# Mutating a minibinder against a protein adenylyltransferase

The target was a protein adenylyltransferase from Pseudomonadota, possibly a single domain of it. Structures and effects on binding were all predicted by computer, not measured.

Target sequence: MDRYDASHDRYCYPASSVLRNRLNIQDMDDLEAAEREITASTITRVHYTAPPYSLENMKQLHRQLFSDLYEWAGEIRTVDISKGGTRFCTCARIEAEALKIFIKLQEVDWLRKQDKDSFCGLLAEYYCELNMIHPFREGNGRQGSAHSL

Starting 63-residue minibinder: MDLLSPVERRKAIAFLAILVETDDPEVFAEYVERFDEALDDAHRRVRRRWRRRYGDDDDDDDR

Structure prediction before any mutation:
Amino acid sequence: MDRYDASHDRYCYPASSVLRNRLNIQDMDDLEAAEREITASTITRVHYTAPPYSLENMKQLHRQLFSDLYEWAGEIRTVDISKGGTRFCTCARIEAEALKIFIKLQEVDWLRKQDKDSFCGLLAEYYCELNMIHPFREGNGRQGSAHSL
Amino acid sequence: MDLLSPVERRKAIAFLAILVETDDPEVFAEYVERFDEALDDAHRRVRRRWRRRYGDDDDDDDR
């Protein structure tokens, strides 16, 4: 679970950095443990889906993984977030920036016709671009892991 | 932190596994090795592009 800086963070309990959740957990360590246990269970129900992908696929997967924990699972965040001096995509731009990335991936046929060197270089760039989008208040990294099942 | 952590590396490799269409473990390992070599440069380039997009270049320490 990542810790983000956000102004006016209505996702958290009052005067706290702990995210509001369906289990009413208000201790950070307990929330992290609950997230691990819930996602260890929900990840086993994720099915492989072949390209094409879109932001809607990311939202659906996030909903599947996190609905038992967060009421906002599968919803694009409505606050801006940062971590370690890195500003992630402003929430107003998430849809537009994600669309650009997925259109580019679709134009190159999801890298299917690339040799190994080009595939790896391009995928590294696209992954890092998607990682800067960070569409959700939490759980942004688990989507890649979920697909590998 | 300006570098990809080991946790974030594992997440990136999981993303690779989605798109690499092979069931041969030796071929997959070759893709993992090459992709891992590309990640740090990609991370730095992408972070730099996003910083310029937000106008944060006043405090550029030039890495």

The binder lay against the target with two helices. From the first, Phe15, Leu16 and Leu19 covered a hydrophobic patch formed by target Phe119, Leu123, Tyr127 and Leu130. The second ran along target Cys120, Ala124 and Cys128, with binder Arg34, Arg45 and Arg49 forming salt bridges alongside. Each mutation was made in the reference, the best binder so far.

## Step 1: Phe15→Ala

Phe15→Ala, in the first helix, left predicted binding about the same. Alanine kept contact with target Tyr127 but lost Leu123 and Leu130. Binder Leu19 picked up Leu123, which may have compensated. The starting design remained the reference.

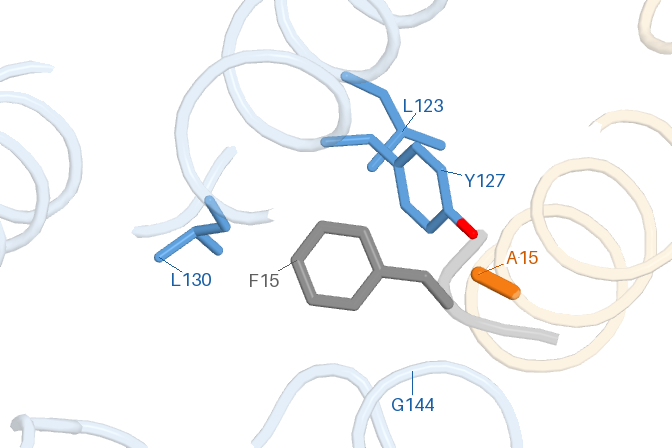
Phe15→Ala beside target Leu123, Tyr127 and Leu130, with the old side chain gray, the new one orange and target residues blue. Dashes in these pictures mark polar contacts in a single prediction; only those that persist from model to model count as bonds in the text.

## Step 2: Ala38→Leu

With Ala38→Leu in the second helix, the design was predicted to bind far worse. Alanine had only grazed target Cys120, Gly121 and Ala124. Leucine found no consistent partner and the binder sat differently, suggesting too little room between the helices.

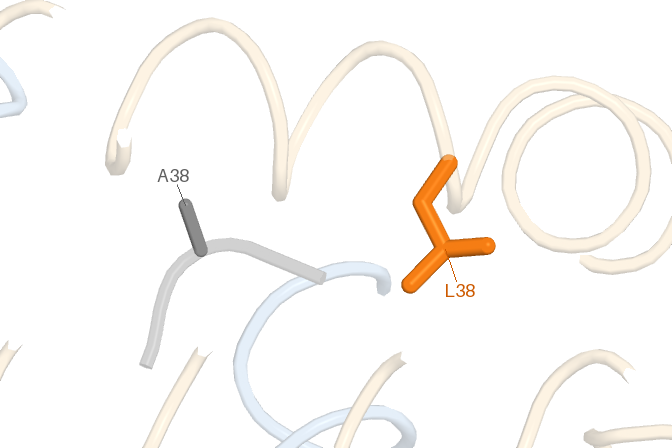
Ala38→Leu, with the old binder overlaid on the new pose and no target residue near enough to draw.

## Step 3: Leu16→Tyr

Leu16→Tyr was expected to give a much weaker binder. Tyrosine kept leucine's contacts with target Phe119 and Leu123 and added Cys120, while binder Arg34 lost its packing against target Asp117. The larger, polar-tipped ring may have fitted this patch poorly.

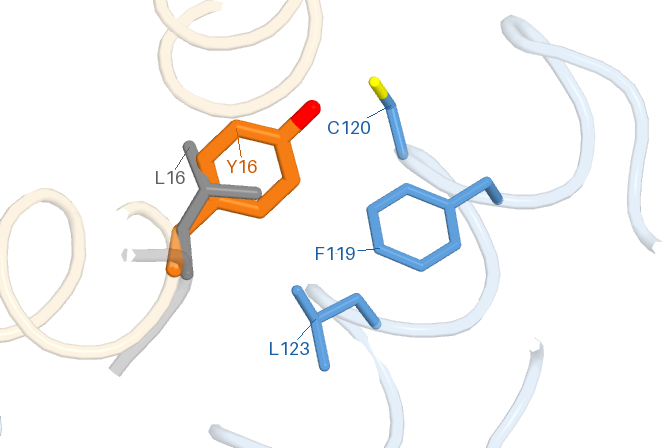
Leu16→Tyr with target Phe119, Cys120 and Leu123.

## Step 4: Leu19→Tyr

Predicted binding hardly changed with Leu19→Tyr. The ring reached target Leu123 as well as Phe119, but binder Leu16 came away from Phe119, so gain and loss perhaps cancelled. The mutation was not kept.

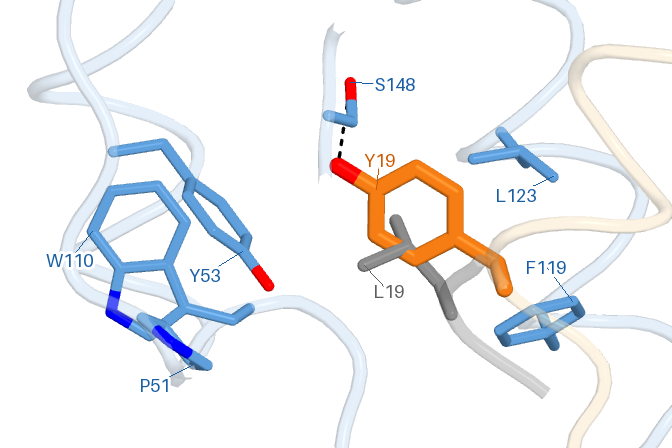
Leu19→Tyr with target Tyr53, Trp110, Phe119 and Leu123.

## Step 5: Ile18→Leu

The Ile18→Leu design was predicted to bind better. Near the end of the first helix, isoleucine had touched target Tyr53 and His147. Leucine kept Tyr53, traded His147 for Thr49, and formed a backbone-to-backbone hydrogen bond with Thr49. Moving the side-chain branch away from the backbone probably let the helix settle against this target loop. This became the reference.

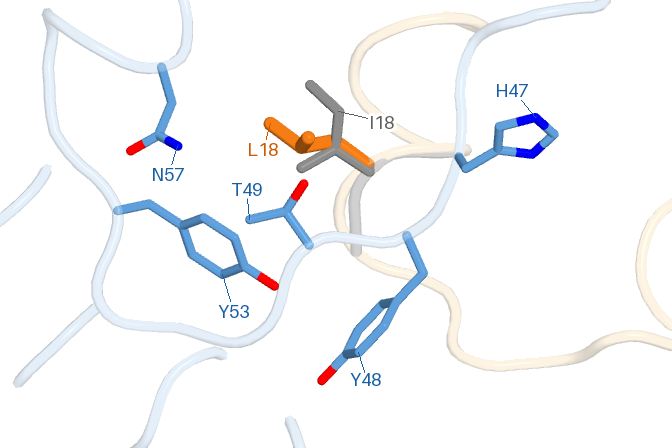
Ile18→Leu with target Thr49, Tyr53 and Asn57, the old binder overlaid on the new pose.

## Step 6: Phe15→Leu

Phe15→Leu was predicted to bind worse. In the new reference, phenylalanine touched target Leu61 as well as Leu123, Tyr127 and Leu130. Leucine held only Leu123, and the binder moved. The ring may have mattered more here than in the starting design, where alanine had been tolerated.

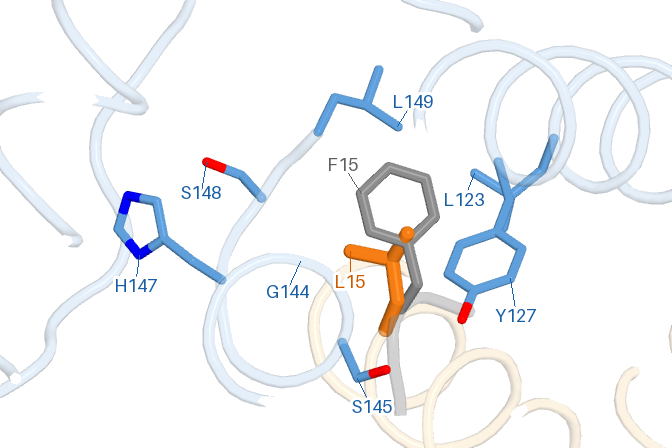
Phe15→Leu with target Leu123, Tyr127 and Ser148, the old binder overlaid on the new pose.

## Step 7: Phe15→Met

A weaker binder was expected from Phe15→Met. Methionine reached target Leu123 and Tyr127 but missed Leu61 and Leu130, and the binder again slid. A flexible chain apparently could not replace the broad ring in this reference.

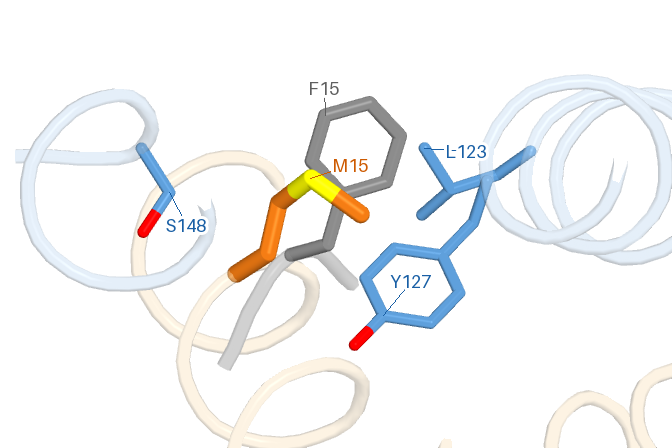
Phe15→Met with target Leu123, Tyr127 and Ser148, the old binder overlaid on the new pose.

## Step 8: Ala14→Ser

Ala14→Ser was predicted to worsen binding. Alanine had rested against target Leu65, whereas serine merely brushed Ser148, and neighboring binder Phe15 lost target Leu130. A hydroxyl likely suited this nonpolar spot poorly, and serine also favors helices less.

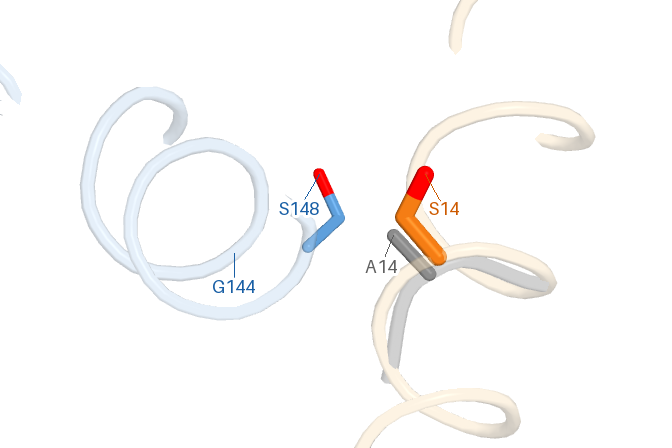
Ala14→Ser with target Gly144 and Ser148, the old binder overlaid on the new pose.

## Step 9: Phe35→Trp

Phe35→Trp, in the second helix, was predicted to bind much worse. Tryptophan retained target Cys120, Leu123 and Ala124 and added Tyr127. However, the binder was displaced, with its Phe15 losing target Leu130 and its Leu16 losing Leu123. The extra bulk seemed to come at the first helix's expense.

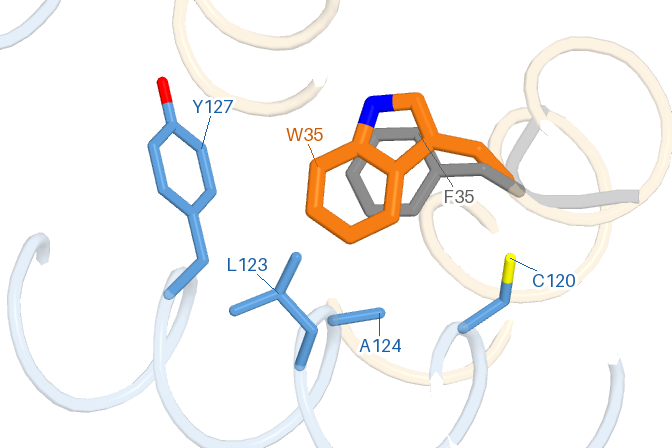
Phe35→Trp with target Cys120, Leu123, Ala124 and Tyr127, the old binder overlaid on the new pose.

## Step 10: Arg45→His

The Arg45→His design was expected to be a far weaker binder. The second-helix salt bridge to target Glu125 dwindled to a faint contact, and the binder changed position. Histidine, shorter and mostly uncharged, probably lacked both the reach and the charge needed.

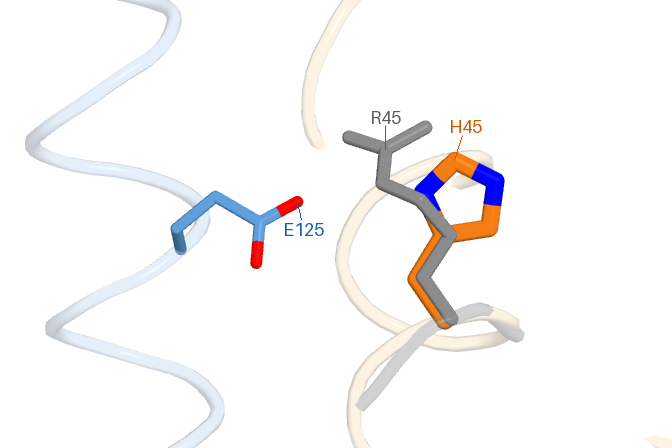
Arg45→His with target Glu125, the old binder overlaid on the new pose.

## Step 11: Phe15→Tyr

With Phe15→Tyr, the design was predicted to bind worse. Only target Tyr127 stayed in contact as the binder moved, while Leu61, Leu123 and Leu130 were lost. An aromatic ring alone was apparently insufficient, perhaps because the hydroxyl was costly to bury.

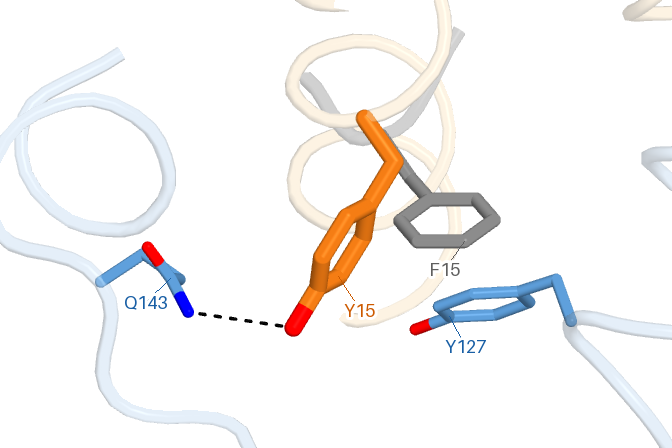
Phe15→Tyr with target Tyr127 and Gln143, the old binder overlaid on the new pose.

## Step 12: Val20→Pro

Val20→Pro, in the loop after the first helix, was predicted to bind far worse. Both residues touched target Phe119, so that contact did not explain the drop. Proline's rigid backbone may have distorted the turn, consistent with the binder's altered placement.

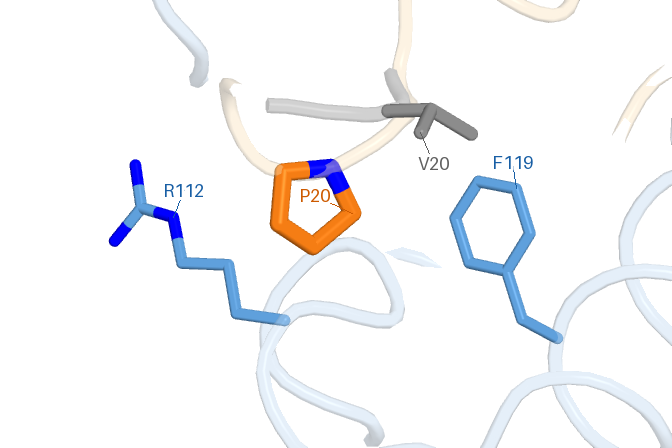
Val20→Pro with target Arg112 and Phe119, the old binder overlaid on the new pose.

## Step 13: Leu39→Val

Leu39→Val was expected to bind about as well as the reference. Valine still met target Ala124 from the second helix. Binder Glu8 gained hydrogen bonds with target Tyr127 and Asn131, while binder Phe35 lost target Leu123. The mutation was not kept.

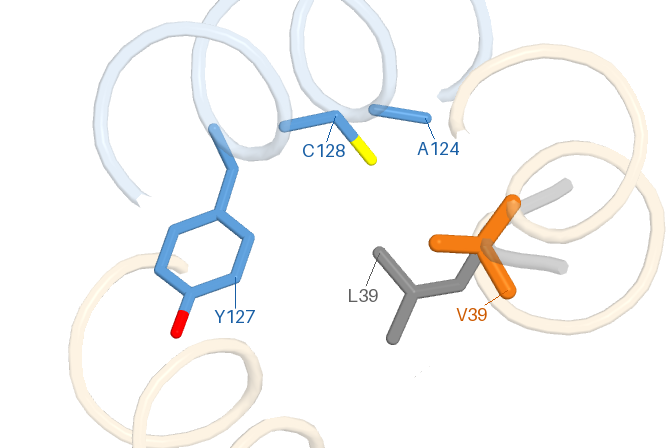
Leu39→Val with target Ala124, Tyr127 and Cys128.

## Step 14: Arg47→Trp

Arg47→Trp made little difference to predicted binding. This second-helix arginine had hydrogen-bonded to target Thr86 and the Gly84 backbone. Tryptophan instead lay against Thr86, Phe88 and Met132, seemingly an even trade of polar for nonpolar contact. Arginine stayed.

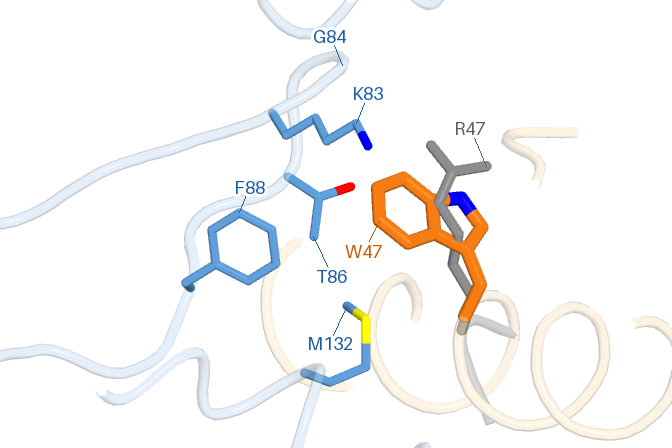
Arg47→Trp with target Gly84, Thr86, Phe88 and Met132.

## Step 15: Arg34→Ala

The Arg34→Ala design was predicted to bind worse. Alanine still touched target Lys116 and Cys120, but the salt bridge to Asp117 vanished and the binder drifted. That charge pair likely helped position the second helix.

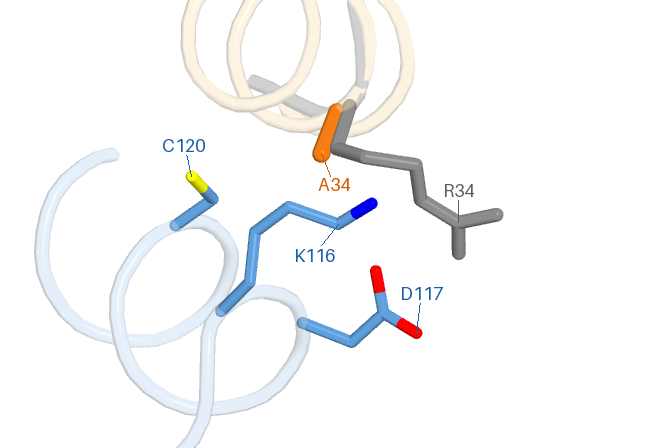
Arg34→Ala with target Lys116, Asp117 and Cys120, the old binder overlaid on the new pose.

## Step 16: Lys11→Leu

Lys11→Leu was expected to make a stronger binder. In the reference, lysine touched target Phe66 and formed a salt bridge with Glu138. Leucine gave these up to lie against Tyr127, plausibly extending the first helix's hydrophobic face. Binder Glu8 also gained hydrogen bonds with target Tyr127 and Asn131, though these had brought no net benefit in step 13. This became the reference, with Leu18 retained.

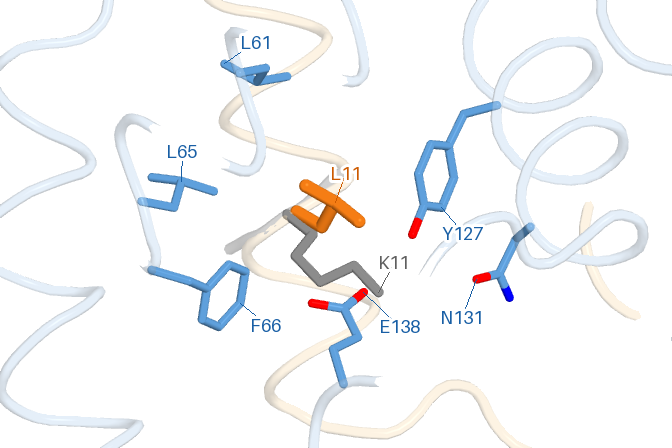
Lys11→Leu with target Phe66, Tyr127, Asn131 and Glu138.

## Step 17: Leu19→Phe

Predicted binding stayed roughly level with Leu19→Phe. The ring added target Phe119 to leucine's partners, Tyr53 and Leu123, but binder Leu18 lost its packing against target Thr49 and Tyr53. As with tyrosine, a neighbor's loss may have offset the gain. Leucine stayed.

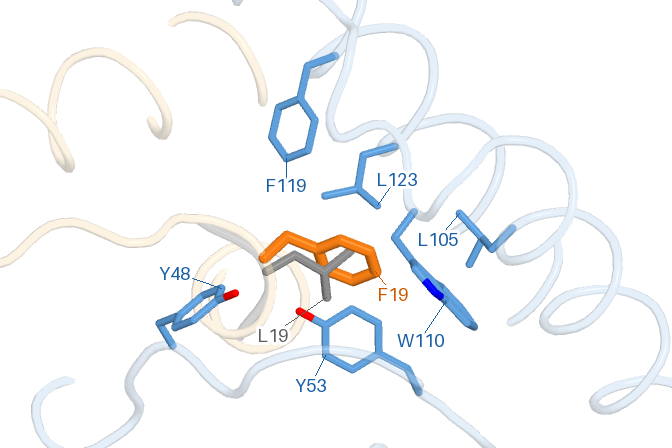
Leu19→Phe with target Tyr53, Phe119 and Leu123.

## Step 18: Arg34→Lys

Arg34→Lys was predicted to bind about the same. Lysine preserved the salt bridge to target Asp117 and the contact with Cys120. Together with the alanine result, this suggested that a long, positive side chain mattered more than arginine itself. The reference was unchanged.

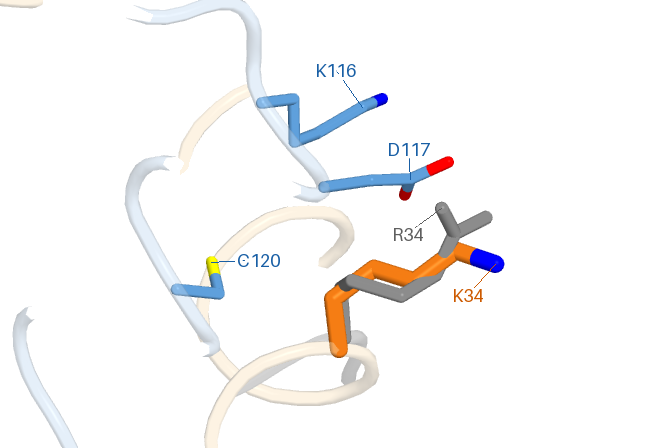
Arg34→Lys with target Lys116, Asp117 and Cys120.

## The final design

The best design carried Lys11→Leu + Ile18→Leu. It was predicted to bind far better than the start, with a confidently modelled interface.

Final sequence: MDLLSPVERRLAIAFLALLVETDDPEVFAEYVERFDEALDDAHRRVRRRWRRRYGDDDDDDDR

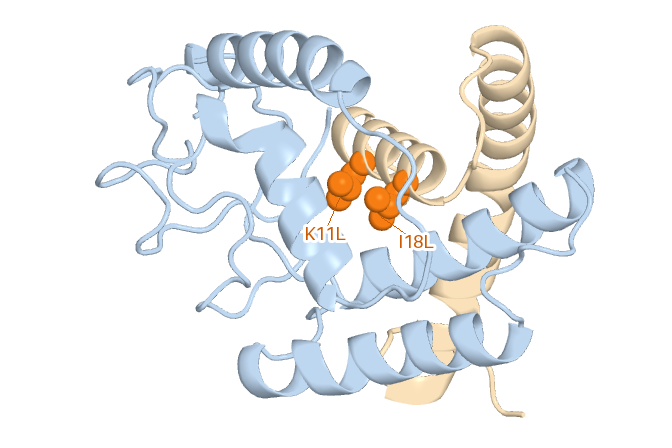
The final complex, with the target pale blue, the binder pale orange and the changed side chains as orange spheres.

## What the target wants from a binder

On the binder's first helix, the predictions favored a nonpolar face: Leu11 against target Tyr127, Ala14 against Leu61 and Leu65, Leu16 against Leu123, and Leu18 against Thr49 and Tyr53. With Leu18 present, position 15 preferred phenylalanine, which ended up among target Met58, Leu61, Phe102, Leu123, Tyr127 and Leu130.

On the second helix, they favored small Ala38 and medium-sized aromatic Phe35 near target Cys120 and Ala124. These were flanked by long, positive side chains: arginine or lysine at 34 for target Asp117, and arginine at 45 for Glu125. Binder positions 19, 39 and 47 tolerated the replacements tried.

The predictions disfavored extra bulk at binder positions 16, 35 and 38, hydroxyls at 14 and 15, proline at 20, and loss of the salt bridges at 34 and 45. Extra contacts at a mutated residue did not reliably improve predicted binding, and often coincided with losses at its neighbors.